Biochemist: The target is the glutamyl-tRNA reductase dimerisation domain-containing protein from Candidatus Altarchaeales.

Target sequence: MNILNVLLGRKSIDNISMDELENEKIRLSVEEKNLLSKKDKIIEVVEKLLQEDAKAISEMEKGVIKRKLKEKDNEMRDRKIKLEEISQKILVVDGFIRIKKEEKKLKEKGLWQVISKMSMRELEETIVKREIKDDERKEMLKNILSMVDERY

Starting minibinder: MKKKKKKKKRIRRFLRIITKIAKKNLSPESSELIESFAKIVEKFADSDETDEDEIEELQRMIKELEESSSDGNSNDMAIIMRAIRILLWLL

The two are predicted to dock like this:
Amino acid sequence: MNILNVLLGRKSIDNISMDELENEKIRLSVEEKNLLSKKDKIIEVVEKLLQEDAKAISEMEKGVIKRKLKEKDNEMRDRKIKLEEISQKILVVDGFIRIKKEEKKLKEKGLWQVISKMSMRELEETIVKREIKDDERKEMLKNILSMVDERY
Amino acid sequence: MKKKKKKKKRIRRFLRIITKIAKKNLSPESSELIESFAKIVEKFADSDETDEDEIEELQRMIKELEESSSDGNSNDMAIIMRAIRILLWLL
């Protein structure tokens, strides 16, 4: 998938097929599921480390446990950051899918040319930063159309 | 629904372990602090409407306290605070 190329302005939304968008959504969903896996295993590791701390006598042993817990904390933080990034990418891909589904209507109104030339950052900001549900994405597309109409 | 109930039971078991270790290894003042954090985490685990901003604030507080305790305090305090912080990531 070349969504990065679209975000960098290398391809317009007009050059991305619906199949490419759907495949990217599947890929991102699989990555999200993989990052969500093994929550219970991490809890088990932390429980074991706490029990080891309760049995440990030396501060050297406790120092090792402290370092292992720091590594797990960093792993969970990194995982949460990656999950947030994937969630945002899924929202953008869903927004592009919505725009593509409305493409026929937009072409009939003569507005597709303007929307397909809009900065992908402008579209991303509309889709992602508003934390938009499906109905609100549709309303935001209507707002974009209204701004284009007012130009003329 | 059933996975959330299993998760809540695991979190409560985890918090009981933390509280027990704190009473054994920490001063009464530190143990009371750990118990207060444990009660807050349990409340978040029981709630269906957890505010992400409140969790992030608690994460910042725990990190600051852990860093303060690690500069000359017992490793037990830092270990327990880090464990609570990891549990919050899983909420």

Structural biologist: All structures and outcomes here are computed predictions, untested by experiment.

Biochemist: Is the I79Y candidate worth synthesizing for tighter binding?

Structural biologist: No, it is predicted to bind far worse than the incumbent, our starting design. Binder Ile79, on helix 4, nestles among the target's Asp53, Lys62, Ile65, Lys66 and Leu69. Tyrosine yields no reliable docked structure, perhaps because its rigid ring fits that space poorly.

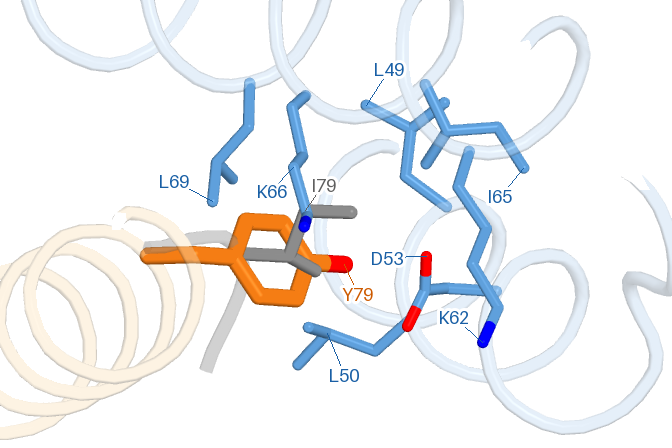
I79Y near target Asp53, Lys62, Ile65 and Leu69, with the old side chain gray, the new one orange and target residues blue. The close-ups each come from a single predicted structure, whose polar contacts are dashed; the discussion ignores those that don't recur across predictions.

Biochemist: Is R10I with A83S and L90Y better, worse or the same?

Structural biologist: Far worse in the prediction, with no dependable placement. In the incumbent, Arg10 on helix 1 forms salt bridges with target Glu44 and Glu47, which isoleucine cannot. On helix 4, Ala83 touches target Leu50, and Leu90 meets target Lys39, Ile43 and Met76. No substitution can be blamed individually.

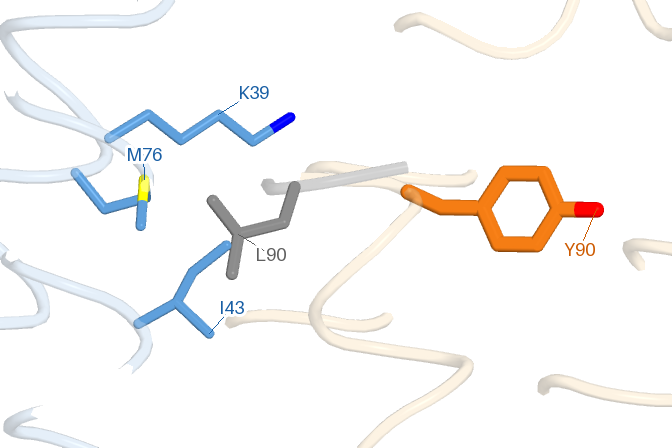
L90Y beside target Lys39, Ile43 and Met76.

Biochemist: Evaluate the effect of F14W plus I79A on affinity.

Structural biologist: Predicted affinity falls sharply, and the docking becomes uncertain. Binder Phe14, on helix 1, lies against target Val46, Glu47 and Leu50. Tryptophan may crowd that spot, while alanine may leave a hollow where Ile79 sits.

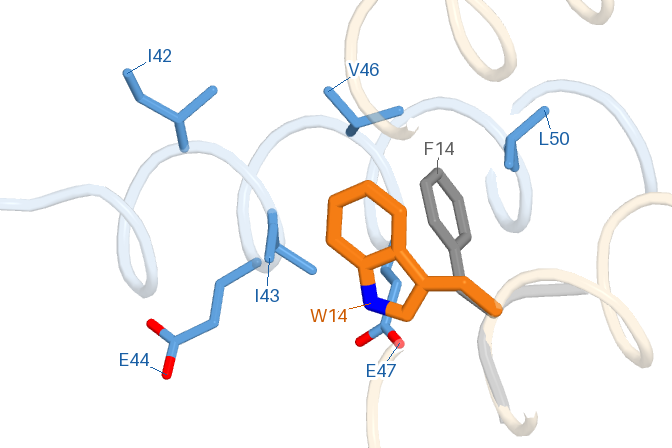
F14W overlaid on the incumbent's pose, near target Val46, Glu47 and Leu50.

Biochemist: Tell me whether R13E leaves predicted binding better or worse.

Structural biologist: Much worse, as modelled, without a trustworthy pose. Binder Arg13 only grazes target Glu47, so lost contact explains little. I suspect repulsion from placing a negative charge beside that glutamate.

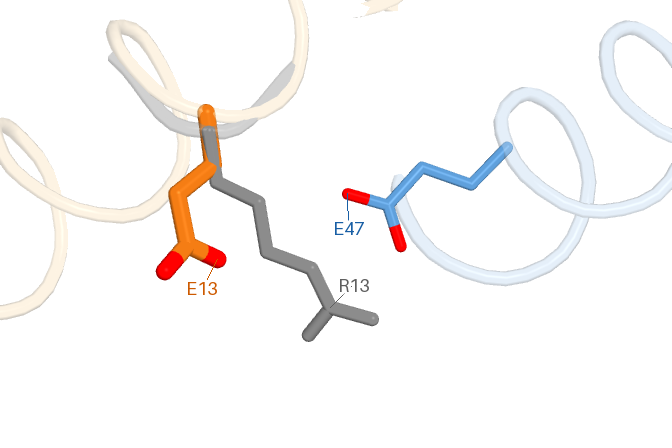
R13E overlaid on the incumbent's pose, near target Glu47.

Biochemist: Would a candidate with F14Y, K24R and D76S be worth making?

Structural biologist: No, it is expected to bind far worse, and no convincing complex emerges. Tyrosine adds a hydroxyl near target Val46 and Leu50, while serine cannot keep binder Asp76's salt bridge to target Lys62. Binder Lys24 merely brushes target Ala54. Their effects cannot be separated.

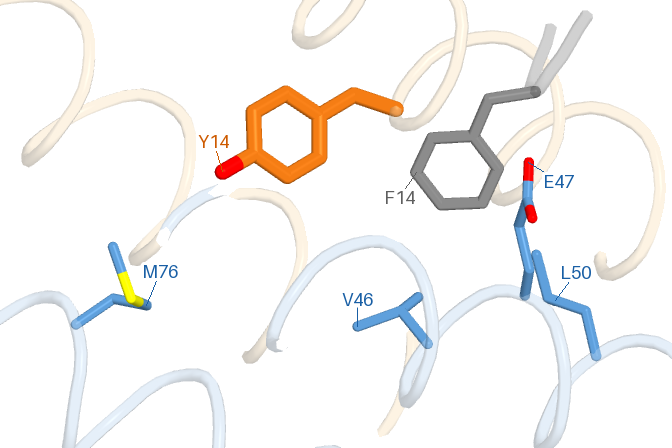
F14Y overlaid on the incumbent's pose, near target Val46, Glu47, Leu50 and Met76.

Biochemist: How does I17M with R85Q compare with the incumbent?

Structural biologist: It is computed to be far worse, with uncertain placement. Binder Ile17 hardly reaches target Gln51, whereas binder Arg85 pairs with target Asp73, despite the like charge of target Arg77 nearby. Losing that salt bridge is a plausible cause, though neither substitution appears alone.

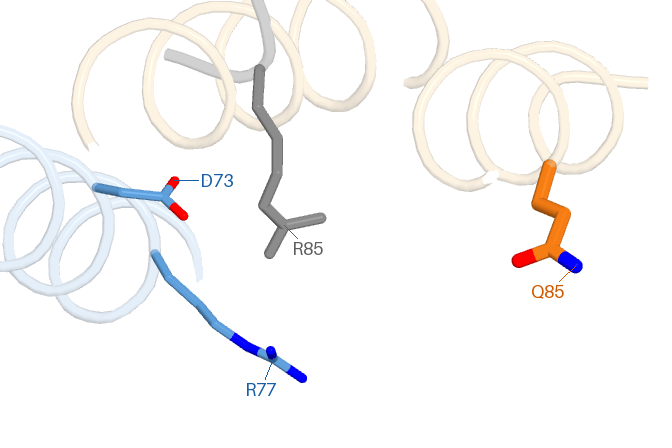
R85Q overlaid on the incumbent's pose, near target Asp73 and Arg77.

Biochemist: What does I79R do to affinity?

Structural biologist: Predicted affinity decreases. Arginine keeps isoleucine's neighbours and adds a salt bridge to target Asp53, but brings positive charge close to target Lys62. Binder Asn75 loses its hydrogen bonds to target Glu59, although binder Lys24 gains some to the backbone of target Ala54 and Ala56. The new charge pair apparently does not repay the disturbance.

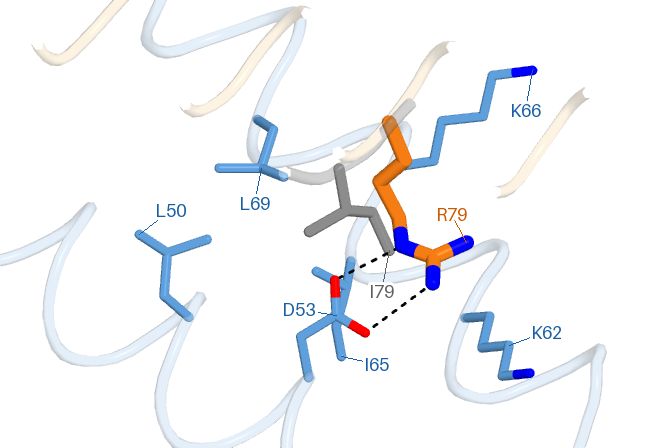
I79R among target Asp53, Lys62, Ile65, Lys66 and Leu69.

Biochemist: Does I86V leave modelled binding better or worse?

Structural biologist: Far worse, by prediction, with no settled pose. Binder Ile86, on helix 4, fits against target Val46, Leu69, Lys72 and Asp73. Valine is just one carbon smaller, which suggests that this site needs filling completely.

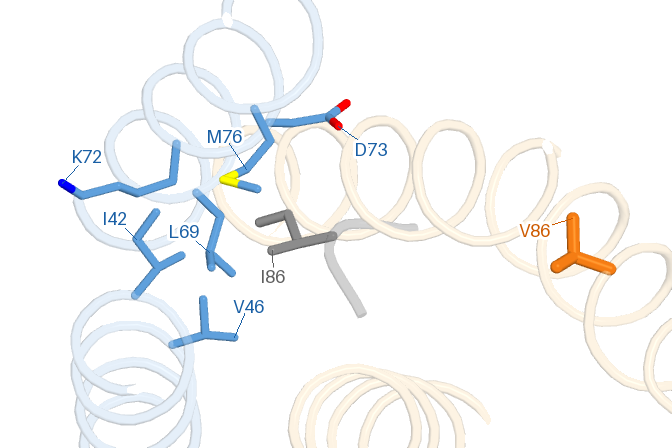
I86V overlaid on the incumbent's pose, near target Val46, Leu69, Lys72 and Asp73.

Biochemist: Is A83V worth synthesizing?

Structural biologist: No, much weaker binding is expected; the docking is unreliable. Binder Ala83 rests against target Leu50, and there may be no room for a branched side chain.

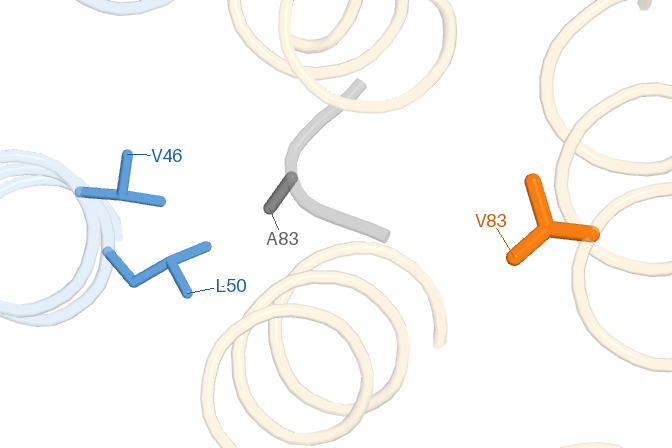
A83V overlaid on the incumbent's pose, near target Val46 and Leu50.

Biochemist: Is the combination of I17F, I18V and A83I better, worse or the same?

Structural biologist: Far worse in the model, with no credible pose. Binder Ile18 and Ala83 both contact target Leu50, and this shrinks one while enlarging the other. It also puts a ring near target Gln51. Crowding at binder position 83 would fit the valine result, but the other substitutions could contribute.

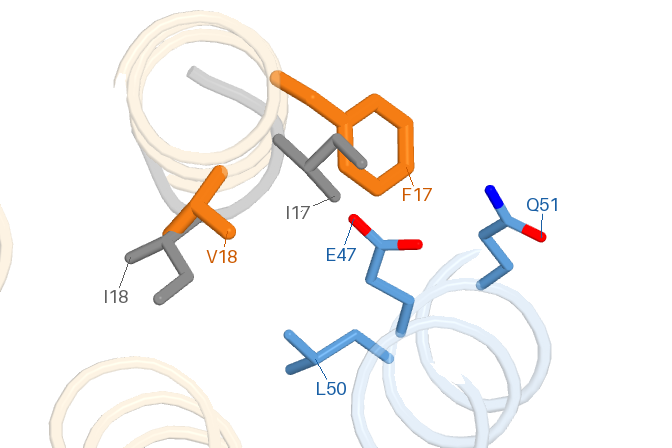
I17F and I18V overlaid on the incumbent's pose, near target Glu47, Leu50 and Gln51.

Biochemist: Evaluate F14I for its effect on affinity.

Structural biologist: Predicted affinity increases, making this the new incumbent. Isoleucine keeps phenylalanine's contact with target Glu47 but gives up Val46 and Leu50. Meanwhile binder Ile17 settles against target Gln51, and the backbones of binder Phe44 and Ser47 hydrogen-bond to target Arg137. The local contacts don't explain the gain; perhaps a smaller side chain lets the binder seat better.

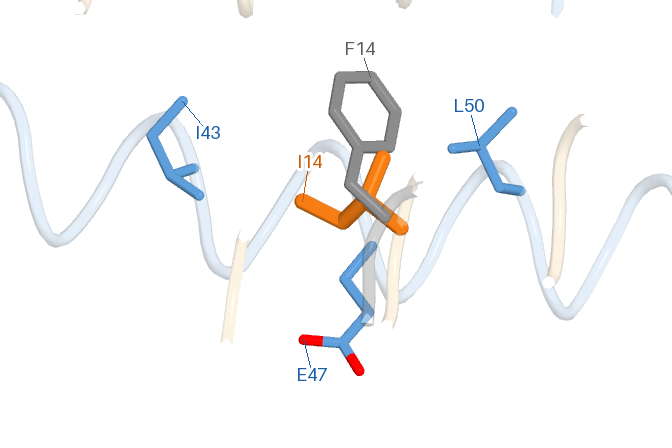
F14I near target Ile43, Glu47 and Leu50, with the previous binder overlaid on the new pose.

Biochemist: Tell me whether I14T improves or weakens binding.

Structural biologist: It is predicted to weaken it greatly, leaving no reliable pose. Threonine is branched like the binder isoleucine lying against target Glu47, but smaller and polar. This position seems to need some hydrophobic bulk.

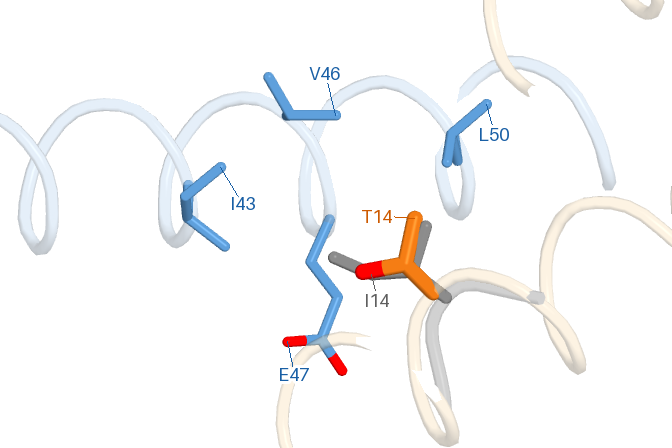
I14T overlaid on the incumbent's pose, near target Ile43, Val46, Glu47 and Leu50.

Biochemist: Is K7M with L90Y worth making?

Structural biologist: Yes, it is predicted to bind better, and it becomes the incumbent. Binder Lys7, on helix 1, has no stable contact, whereas methionine lies against target Asp40 and Ile43. Tyr90 keeps leucine's contacts with target Ile43 and Met76, reaches Lys39 and Asp40, and hydrogen-bonds to both, using its own backbone for Lys39.

The pose shifts, costing the binder Arg10's salt bridge to target Glu44, Ile17's contact with target Gln51 and an Asn25 hydrogen bond to target Lys62. Either substitution could drive the gain. L90Y also appears in a far worse candidate earlier, so its companions evidently matter.

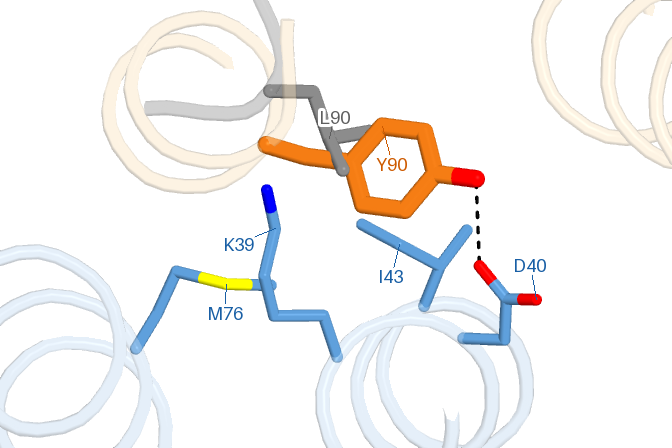
L90Y beside target Lys39, Asp40, Ile43 and Met76.

Biochemist: Is K3A with R82K better, worse or the same?

Structural biologist: About the same in the prediction, so the incumbent stays. Neither lysine nor alanine at binder position 3 holds a steady contact. On helix 4, Lys82 keeps arginine's packing against target Leu69 and Lys70 but loses the salt bridge to Asp73, suggesting that this bridge is dispensable.

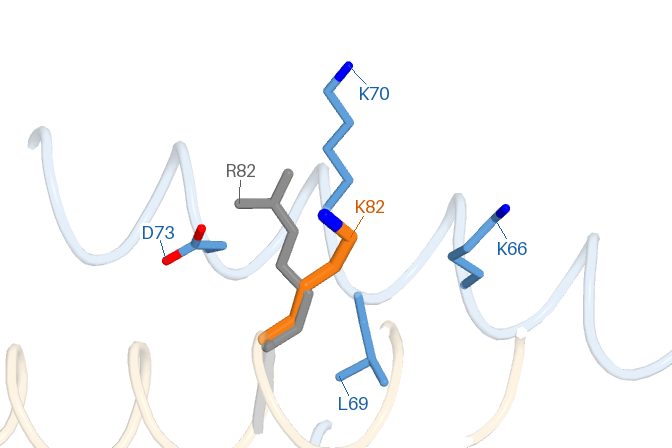
R82K near target Lys66, Leu69, Lys70 and Asp73.

Biochemist: What is the effect of K3D on affinity?

Structural biologist: No discernible effect is predicted, and we keep the incumbent. Aspartate, like lysine, finds no lasting partner. Elsewhere, binder Phe44 and Ser47 make backbone hydrogen bonds to target Arg137, and Phe44 touches target Leu141, without evident benefit.

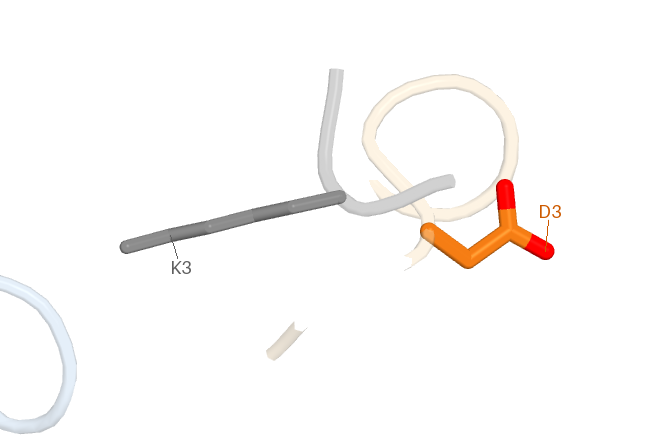
K3D with the incumbent overlaid on the new pose and no target residue close enough to draw.

Biochemist: Do K3R, R82S and W89N together leave predicted binding better or worse?

Structural biologist: Better, as modelled, so all three are kept. Binder Arg3 forms a salt bridge with target Asp40 that lysine does not. Ser82 retains only target Leu69, giving up Lys70 and Asp73. Binder Trp89 covers target Met76, Arg77 and Lys80 and hydrogen-bonds to Asp73; asparagine instead touches and hydrogen-bonds to Lys80. Binder Asp76 also comes near the like-charged target Glu59. Small polar residues may suit this charged edge, but the credit cannot be divided.

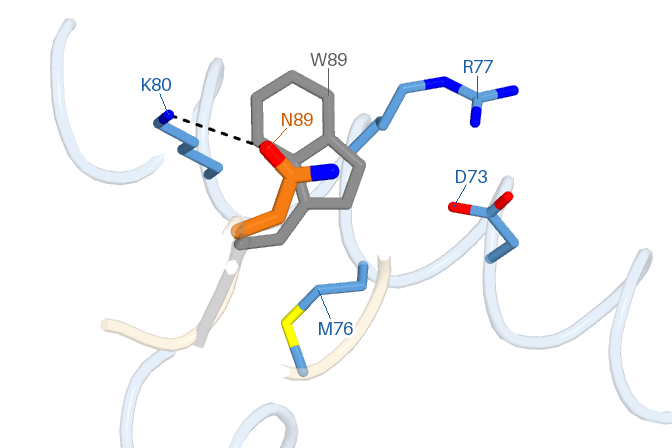
W89N near target Asp73, Met76, Arg77 and Lys80.

Biochemist: Which design is best overall?

Structural biologist: That one, carrying K3R, K7M, F14I, R82S, W89N and L90Y. It is predicted to bind far better than the start, with a confidently modelled interface.

Final sequence: MKRKKKMKKRIRRILRIITKIAKKNLSPESSELIESFAKIVEKFADSDETDEDEIEELQRMIKELEESSSDGNSNDMAIIMSAIRILLNYL

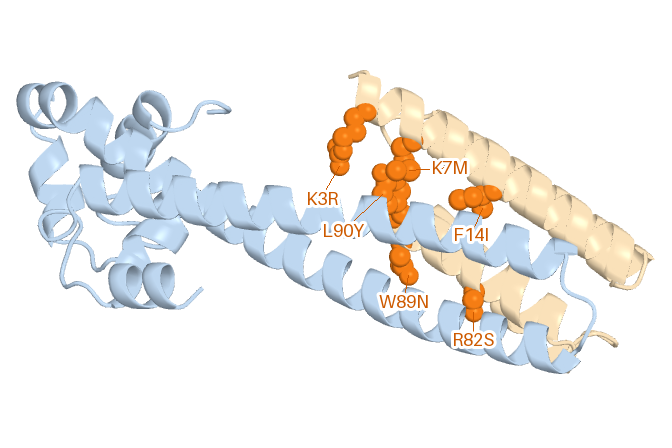
The final complex, with the target pale blue, the binder pale orange and side chains that differ from the start as orange spheres.

Biochemist: What does this target want from a binder?

Structural biologist: The predictions favor closely fitted aliphatic side chains on helices 1 and 4. Binder isoleucines 14, 17, 18 and 21 and the small Ala83 surround target Leu50. Ile79 fills the site by target Ile65 and Leu69, and Ile86 the one by Val46 and Met76. Met7 and Tyr90, favored as a pair, cover target Asp40 and Ile43.

Around that core, the models favor complementary polar groups: binder Arg3 for target Asp40, Arg10 and Arg13 for Glu47, Arg85 for Asp73, Asp76 for Lys62, and Asn75 for Glu59 and Lys66. Small polar residues are accommodated at binder positions 82 and 89.

The predictions argue against a ring or positive charge at binder position 79, branching at 83, shortening at 86, polar threonine at 14 and negative charge at 13. Fit appears to matter more than simply adding contacts.